The most distinctive feature of this site is an arginine on a strand of the target, with a tryptophan close by. The arginine offers a positive charge and a long side chain to pack against; the tryptophan offers a broad aromatic surface and a polar ring nitrogen. More arginines lie in the loops around them, so the site as a whole is strongly basic.

The target is a head-tail adaptor from Rhodothalassium salexigens, a member of a protein family that helps join the head of a phage particle to its tail. The binder is a minibinder of 73 residues. Every structure and every shift in binding described here is computed, not measured.

Target sequence: MSRSADRSVRDPGRLHVRATWLKAVAEDDTAGGRALSYAPQGPLWISAEPGRASETVRAGRPCLVRPWTVRCRFTDPHPAPGDRLTAPGHVLDLRAVLDPTGRRLWLAIDAEEICAP

Starting binder sequence: NEEAREINEVYDLIDALDENFPDKVDVQKLDSEFQKELMENAESAKKRKKVIKKFKKLVKKLLKKLKKLKAAQ

Predicted starting complex, target first:
Amino acid sequence: MSRSADRSVRDPGRLHVRATWLKAVAEDDTAGGRALSYAPQGPLWISAEPGRASETVRAGRPCLVRPWTVRCRFTDPHPAPGDRLTAPGHVLDLRAVLDPTGRRLWLAIDAEEICAP
Amino acid sequence: NEEAREINEVYDLIDALDENFPDKVDVQKLDSEFQKELMENAESAKKRKKVIKKFKKLVKKLLKKLKKLKAAQ
């Protein structure tokens, strides 16, 4: 039985939605460095289970990070670590992508969401 | 979402093919064809509805056929 609230963002609940897969693309900028951008690849129907958000420090600033466990159908090509999935009100950064059964039907994805503090 | 539910119904049928008849059907090819047609119609929900209905019917018919053949062995 889940107990009452902590200081984290209220649990957003499970998502069962049409998302957009954004492929990470490294581009050279005019200053000779590398820039990261995101190229839309198309729709992807996902099921996502939120975890408990926790505080961390990124670039010297405190932020809340929520893990998400995502399932979607296997495709080729498919989302990879470093890519994103977007849905209304959510941007999910993909950390791991695997085919748990090896049957090339489902993908299990570990993702993170930066929540507003 | 109604579309996501309808798509999952097709995936459930394809999963049933894989579970019950993994060596009788190229399930991965069937699954990828369904997804390809959904992607080809990314801009039209009406066209995607037709794709969903087409594959639901196709997979149900295939399941019925294979179950009948298995019962005859």

The arginine is Arg73 and the tryptophan is Trp106. In the starting model, helix 1 of the binder sets Tyr11 and Asp15 against both, while Asp31 and Gln35 on helix 2 also reach Arg73. Beside them, Asp18 forms a salt bridge with target Arg103. At the other end of the site, binder residues Glu3 and Ile7 pack on target Trp45. This design is the first baseline.

### Trial 1: p.Tyr11Glu and p.Asp31Glu

Together these mutations rank far worse than the baseline, which stays in place. Tyr11, on helix 1, packs on target Arg73 and Trp106; Asp31, on helix 2, forms a salt bridge with Arg73 and packs on Leu105. With both changed, the model no longer settles on a reliable placement, so no new contacts can be read. One possible reason is that a further acid crowds an arginine already paired with two. The trial cannot divide the loss between the two positions.

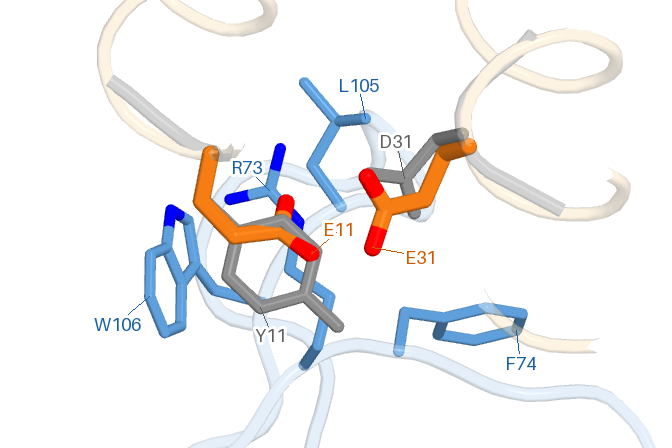
p.Tyr11Glu and p.Asp31Glu near target residues Arg73, Phe74, Leu105 and Trp106, with the variant laid onto the earlier design's pose; old side chains are gray, new ones orange and the target's residues blue. Only one of the repeated predictions is pictured each time, with dashes for its possible hydrogen bonds; the text counts only contacts that most of the models share.

### Trial 2: p.Asp15Phe

Computed binding goes down sharply, and the baseline is unchanged. Asp15 sits on helix 1, where it forms a salt bridge with target Arg73 and a hydrogen bond to Trp106. Phenylalanine is aromatic and might seem suited to a tryptophan, but it has no charge to offer the arginine and cannot replace the hydrogen bond. That probably accounts for much of the loss, although the variant's own placement is too uncertain to show what replaces those contacts.

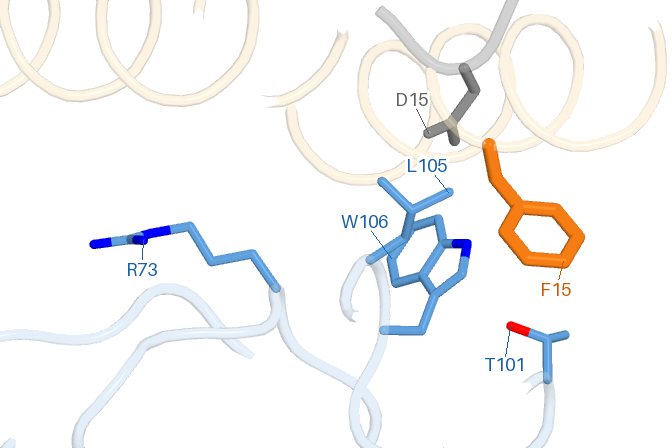
p.Asp15Phe near target residues Arg73, Thr101, Leu105 and Trp106.

### Trial 3: p.Asp15Gln and p.Asp18Asn

The pair brings a large predicted loss, so neither mutation is kept. Both positions are on helix 1, and both aspartates form salt bridges with the target: Asp15 with Arg73, Asp18 with Arg103. The new side chains remain polar but carry no charge. Losing two negative charges against a basic surface is a likely cause. The binding pose is again unreliable, and the pair alone does not show which change costs more.

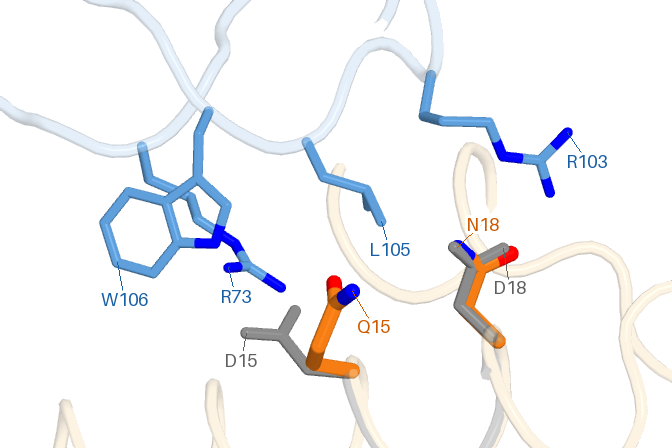
p.Asp15Gln and p.Asp18Asn near target residues Arg73, Arg103, Leu105 and Trp106, with the variant laid onto the earlier design's pose.

### Trial 4: p.Tyr11Ser

This mutation ranks level with the baseline and is not carried forward. Ser11 still packs on target Arg73 but gives up Trp106, which the larger tyrosine ring had reached. Elsewhere, Glu3 exchanges its packing on Trp45 for a hydrogen bond to the same residue, and Leu38 gains packing there, while Gln35 loses its hydrogen bond to the backbone of Phe74. The even result suggests that the tyrosine's aromatic bulk is not essential at position 11.

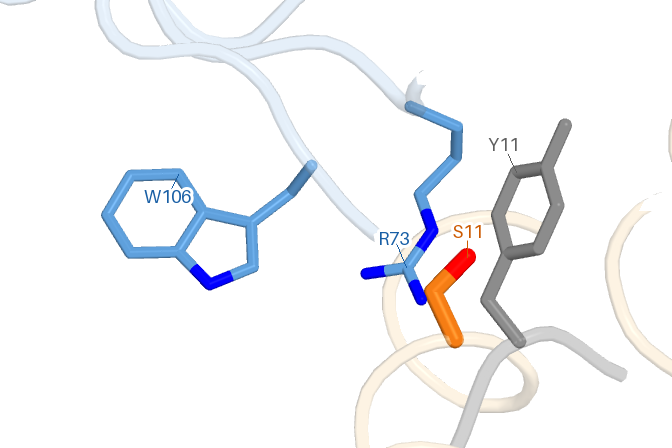
p.Tyr11Ser near target residues Arg73 and Trp106.

### Trial 5: p.Ala4Ile

There is no clear predicted gain or loss, and the baseline stands. Ala4, near the start of helix 1, packs on target His16. The larger Ile4 keeps that contact and adds Val17 and Trp45. Asn8 also picks up contacts with Arg14 and Leu15. Against this, Glu3 no longer packs on Trp45, Asp18 loses Leu105 and Met39 loses Pro43. The extra non-polar surface appears to be offset by what slips away elsewhere.

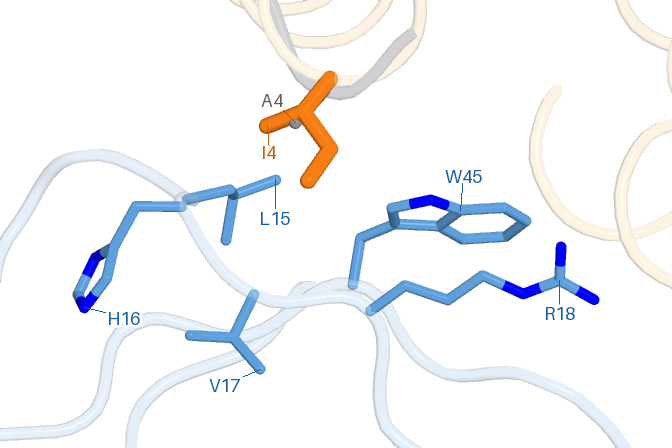
p.Ala4Ile near target residues Leu15, His16, Val17, Arg18 and Trp45, with the old binder laid onto the new pose.

### Trial 6: p.Ala4Asp and p.Gln35Ile

The modelled interaction gets much weaker, and both mutations are dropped. Ala4 packs on target His16. Gln35, on helix 2, packs on Arg73, and its side chain hydrogen-bonds to the backbone of Phe74. Isoleucine cannot make that hydrogen bond, which is a plausible part of the cost. The model gives no dependable arrangement for the double variant, however, and the share owed to Asp4 remains unknown.

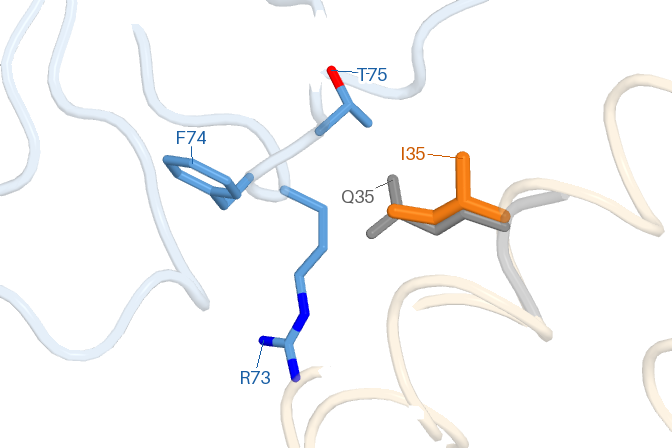
p.Gln35Ile near target residues Arg73, Phe74 and Thr75, with the variant laid onto the earlier design's pose.

### Trial 7: p.Asp18Leu

The variant ranks worse than the baseline, which is retained. Asp18, towards the end of helix 1, forms a salt bridge with target Arg103 and packs on Leu105. Leu18 keeps the non-polar contact with Leu105 but loses the charge pairing. On helix 2, Asp31 loses its packing on Arg73 and Leu105, and Gln35 its packing on Arg73. Giving up a negative charge beside Arg103 probably matters more here than having a greasier side chain next to Leu105.

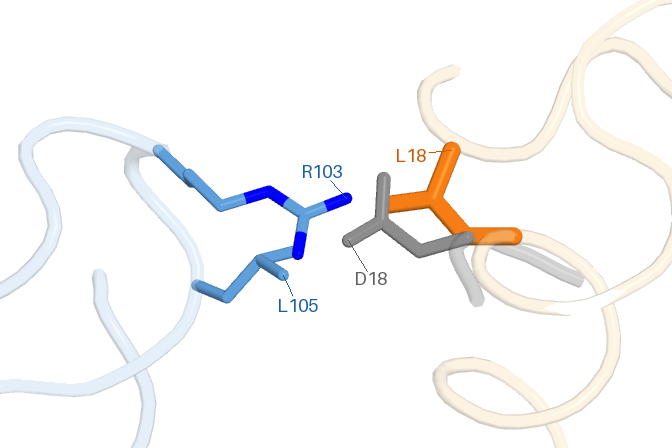
p.Asp18Leu near target residues Arg103 and Leu105.

### Trial 8: p.Asp15Glu

A large predicted loss follows, and Asp15 stays in the baseline. Glutamate has the same charge as aspartate and is just one carbon longer, so on paper it could still pair with target Arg73 and hydrogen-bond to Trp106. The model, though, finds no placement it can trust. The inference is that length matters at this position as well as charge, with the shorter acid fitting better.

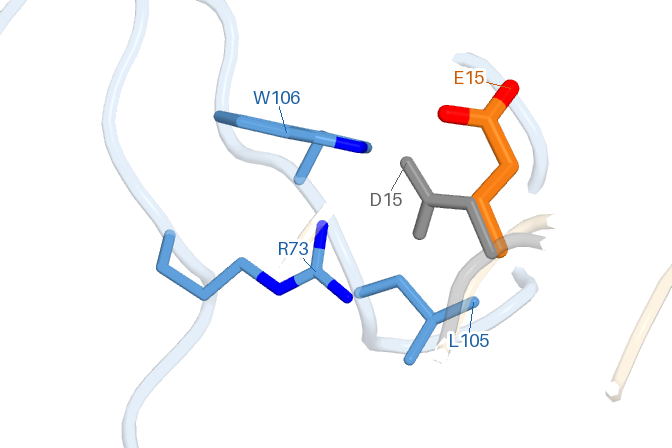
p.Asp15Glu near target residues Arg73, Leu105 and Trp106, with the variant laid onto the earlier design's pose.

### Trial 9: p.Asp18Asn

Computed binding goes down, plainly but not drastically, and the baseline holds. Asparagine is close to aspartate in size but neutral. The salt bridge with target Arg103 disappears, and Asn18 is left with only faint contact to Arg103 and Leu105. Because the shape hardly changes, the missing charge is the likeliest explanation. The drop is smaller than in trial 3, where the same mutation came with p.Asp15Gln.

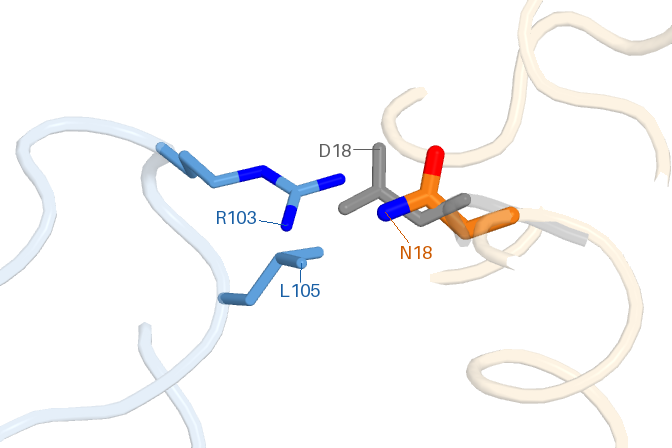
p.Asp18Asn near target residues Arg103 and Leu105.

### Trial 10: p.Ile14Tyr and p.Asp15Tyr

This double variant ranks far worse, leaving the baseline as it was. The neighbors sit on helix 1. Ile14 makes only marginal contact with target Arg73, whereas Asp15 holds the salt bridge with Arg73 and the hydrogen bond to Trp106. Tyrosine is polar at its tip but carries no negative charge for the arginine, a probable reason for at least part of the loss. No trustworthy pose emerges, and the effect of Tyr14 cannot be separated.

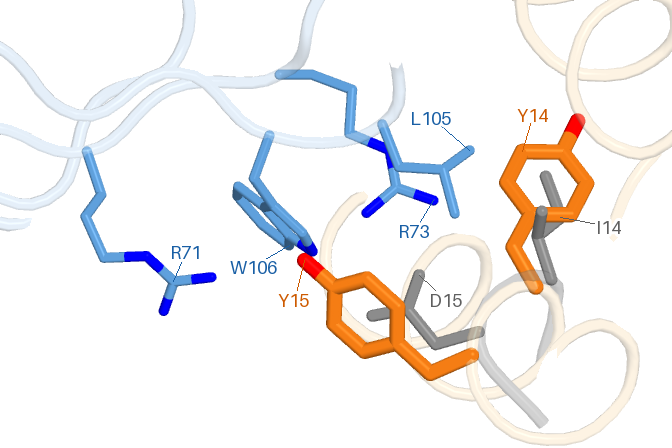
p.Ile14Tyr and p.Asp15Tyr near target residues Arg71, Arg73, Leu105 and Trp106, with the variant laid onto the earlier design's pose.

### Trial 11: p.Tyr11Asn

The modelled interaction gets stronger, and this variant becomes the new baseline. Asn11 keeps its packing on target Arg73 and, like serine in trial 4, loses Trp106. Nearby on helix 1, Ala4 gains packing on Trp45, while Asn8 packs on Arg14 and hydrogen-bonds to the backbone of Leu15. Gln35, Met39 and Arg48 each lose a contact. A compact polar side chain seems to suit this spot, but the contacts do not settle why asparagine ranks above serine.

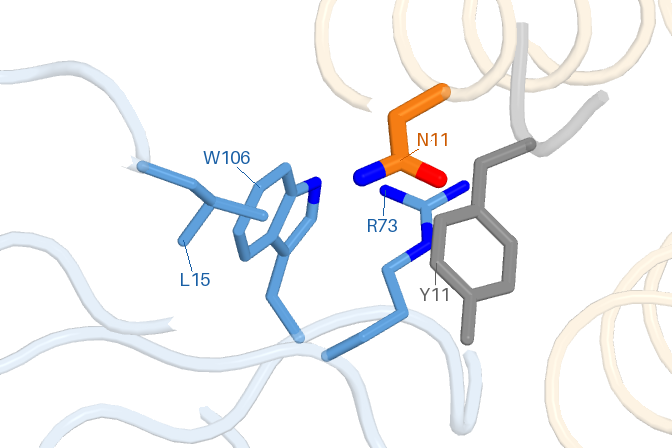
p.Tyr11Asn near target residues Leu15, Arg73 and Trp106.

### Trial 12: p.Gln28Phe and p.Ala42Ile

On the Asn11 baseline, the pair ranks worse and is set aside. The side chain of Gln28, on helix 2, hydrogen-bonds to the backbone of target Arg103 and packs on that residue; Phe28 packs on Arg104 instead. In the loop after helix 2, Ala42 gives up its backbone hydrogen bond to Arg18, while Ile42 packs on Arg18, Pro43 and Trp45. The whole pose shifts. Losing polar contacts may outweigh the added non-polar ones, but the two mutations are not separated.

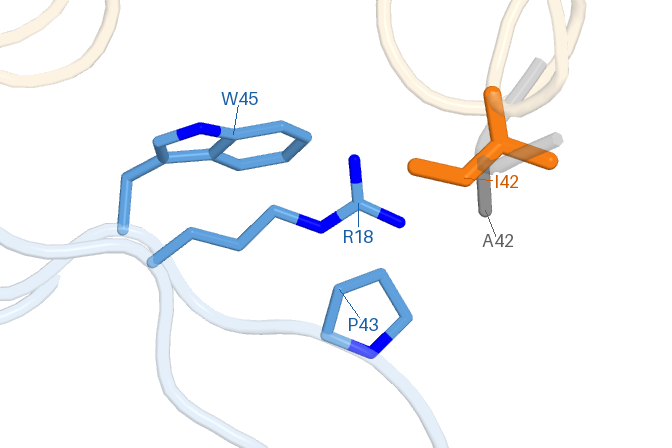
p.Ala42Ile near target residues Arg18, Pro43 and Trp45.

### Trial 13: p.Gln35Val

Here the predicted loss is large, and Gln35 remains. In the current baseline this helix 2 residue packs on target Arg73. Val35 still does so and adds Cys72, yet the binder moves: Asp15 loses its hydrogen bond to Trp106, Asp18 its packing on Leu105 and Ala4 its packing on Trp45. A shorter, non-polar side chain seems a poor substitute beside the arginine. This is a single mutation, so the cost belongs to position 35.

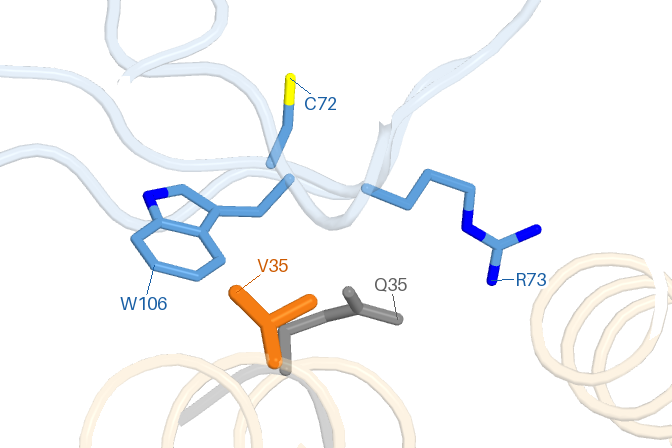
p.Gln35Val near target residues Cys72, Arg73 and Trp106, with the old binder laid onto the new pose.

### Trial 14: p.Ala4Arg

Predicted binding is essentially unchanged, and the baseline keeps Ala4. Arg4 packs on target His16 and Trp45, just as alanine does, despite being much larger and positively charged. Glu3 gains a hydrogen bond to Trp45, but Ile7 loses its packing there and Asn8 loses its contacts with Arg14 and Leu15. As with isoleucine in trial 5, added size at position 4 appears to be tolerated without being rewarded.

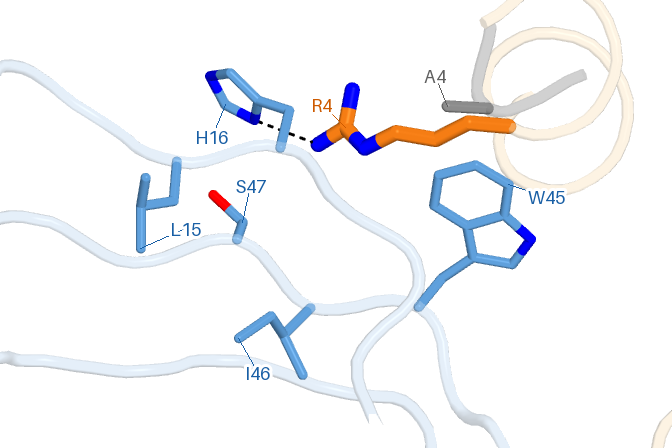
p.Ala4Arg near target residues Leu15, His16, Trp45, Ile46 and Ser47.

### Trial 15: p.Asn8Glu

The variant ranks about equal to the baseline and is not adopted. Asn8, on helix 1, packs on target Arg14 and Leu15, and its side chain hydrogen-bonds to the backbone of Leu15. Glu8 exchanges all of that for a hydrogen bond to His16. Asp12 also loses its salt bridge with Arg14, although Asn1 gains contacts with His16 and Val17. An extra acid near a basic patch is evidently no guaranteed gain; here, old and new contacts seem to balance.

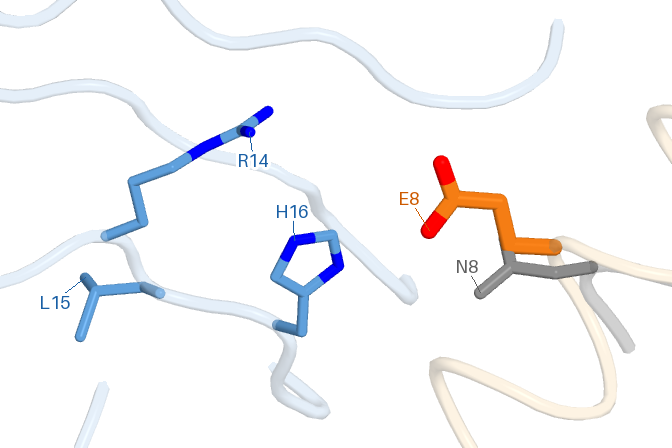
p.Asn8Glu near target residues Arg14, Leu15 and His16.

### Trial 16: p.Gln28Met

Computed binding falls steeply, so Gln28 is kept. Methionine is similar in length to glutamine but cannot make the hydrogen bond to the backbone of target Arg103. Met28 packs on Arg104 instead, as Phe28 does in trial 12, and the pose shifts again. Ala4 and Asn8 lose contacts at the far end of helix 1. The likely reason is the lost polarity, since the length is nearly preserved.

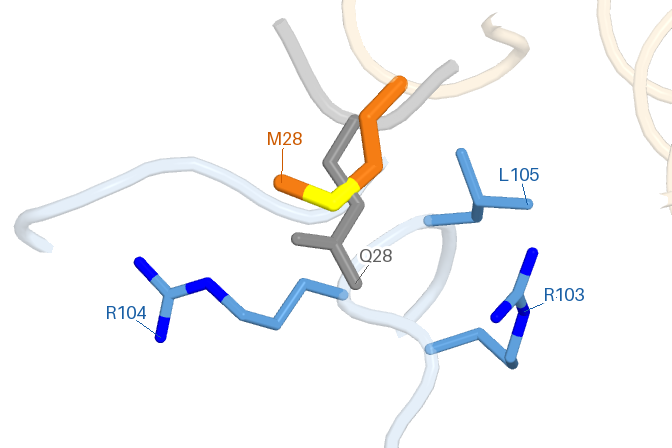
p.Gln28Met near target residues Arg103, Arg104 and Leu105.

### Trial 17: p.Asp15Glu

Retested on the Asn11 baseline, this mutation again ranks far worse, and Asp15 stays. This time the pose can be read: Glu15 keeps both the salt bridge with target Arg73 and the hydrogen bond to Trp106. Met39 gains packing on Trp21, while Gln28 loses its hydrogen bond to the backbone of Arg103. These contacts do not explain so large a drop. A poorer fit for the longer side chain is possible, but remains a guess.

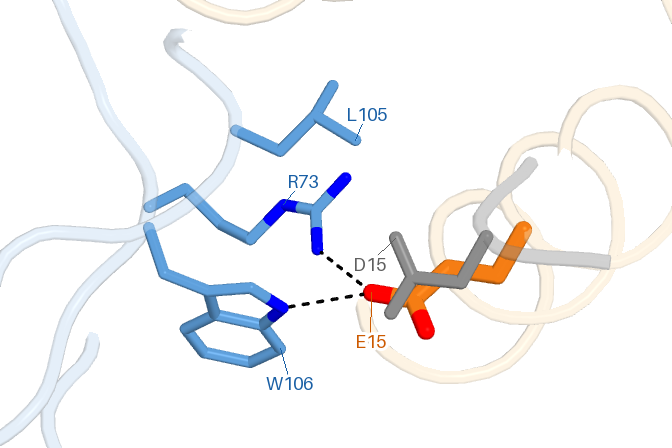
p.Asp15Glu near target residues Arg73, Leu105 and Trp106, modelled on the design that carries Asn11.

### Trial 18: p.Asn1Trp and p.Asp15Glu

The combination gives another large predicted loss, and the baseline does not move. Asn1, in the loop ahead of helix 1, packs on target Trp45; a tryptophan there would offer more aromatic surface to the same residue. The model cannot place this variant dependably, so whether Trp1 makes such a contact is unknown. Because p.Asp15Glu alone already ranks far worse, the trial says little about position 1.

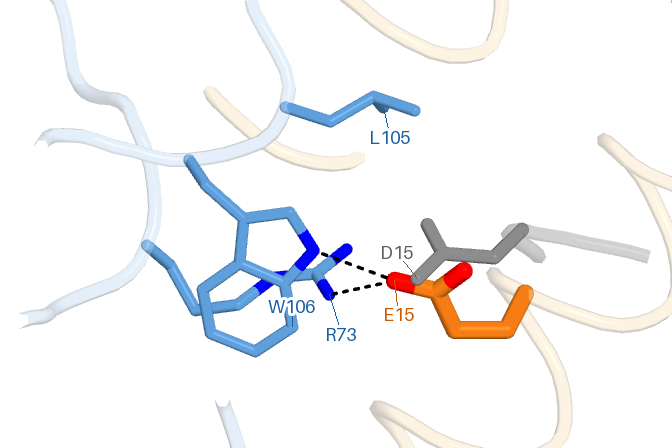
p.Asp15Glu, from the variant that also carries p.Asn1Trp, near target residues Arg73, Leu105 and Trp106.

### Trial 19: p.Ile7Leu and p.Glu37Gln

The pair ranks better, and both mutations enter the baseline. Residue 7, on helix 1, packs on target Trp45 as either isoleucine or leucine, which are equal in size and differ only in branching. Residue 37, on helix 2, has no steady contact with the target before or after. Elsewhere, Glu3 gains a hydrogen bond to Trp45 and Asn11 packs on Trp106. The contacts do not reveal which mutation brings the gain.

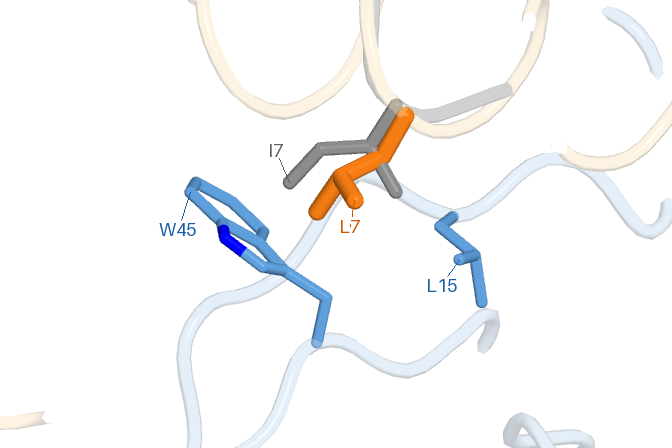
p.Ile7Leu near target residues Leu15 and Trp45.

### The best design

The overall best is the design from trial 19, which carries p.Tyr11Asn, p.Ile7Leu and p.Glu37Gln. It ranks far better than the starting design, and its modelled interface is confident. Whether it binds in reality is unknown.

Final binder sequence: NEEARELNEVNDLIDALDENFPDKVDVQKLDSEFQKQLMENAESAKKRKKVIKKFKKLVKKLLKKLKKLKAAQ

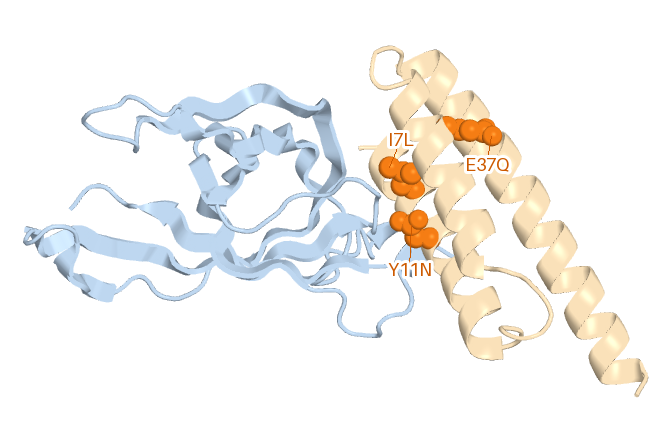
The whole final complex, with the target in pale blue, the binder in pale orange and the side chains that differ from the start as orange spheres.

### What this target wants from a binder

The predictions favor short acids facing the target's arginines. Asp15 is the clearest case: it pairs with Arg73 and hydrogen-bonds to Trp106, and every replacement tried there ranks far worse, including glutamate on its own in two backgrounds. Asp18, opposite Arg103, also appears to need its charge, since both asparagine and leucine rank worse. Asp31 pairs with Arg73 too, but it is changed only alongside Tyr11, so its own weight is unresolved.

On helix 2, glutamine is favored at positions 28 and 35. Methionine at 28 and valine at 35 each bring a large predicted loss alone, and the paired trials with phenylalanine and isoleucine point the same way. Non-polar replacements are best avoided at both.

Position 11 favors a small polar side chain: asparagine ranks better than tyrosine, and serine ranks level with it. Around Trp45, non-polar packing from residue 7 suits the site, although any advantage of leucine over isoleucine is unproven. Position 4 accepts alanine, isoleucine or arginine about equally, and position 8 accepts asparagine or glutamate, so neither looks like the place to seek large gains.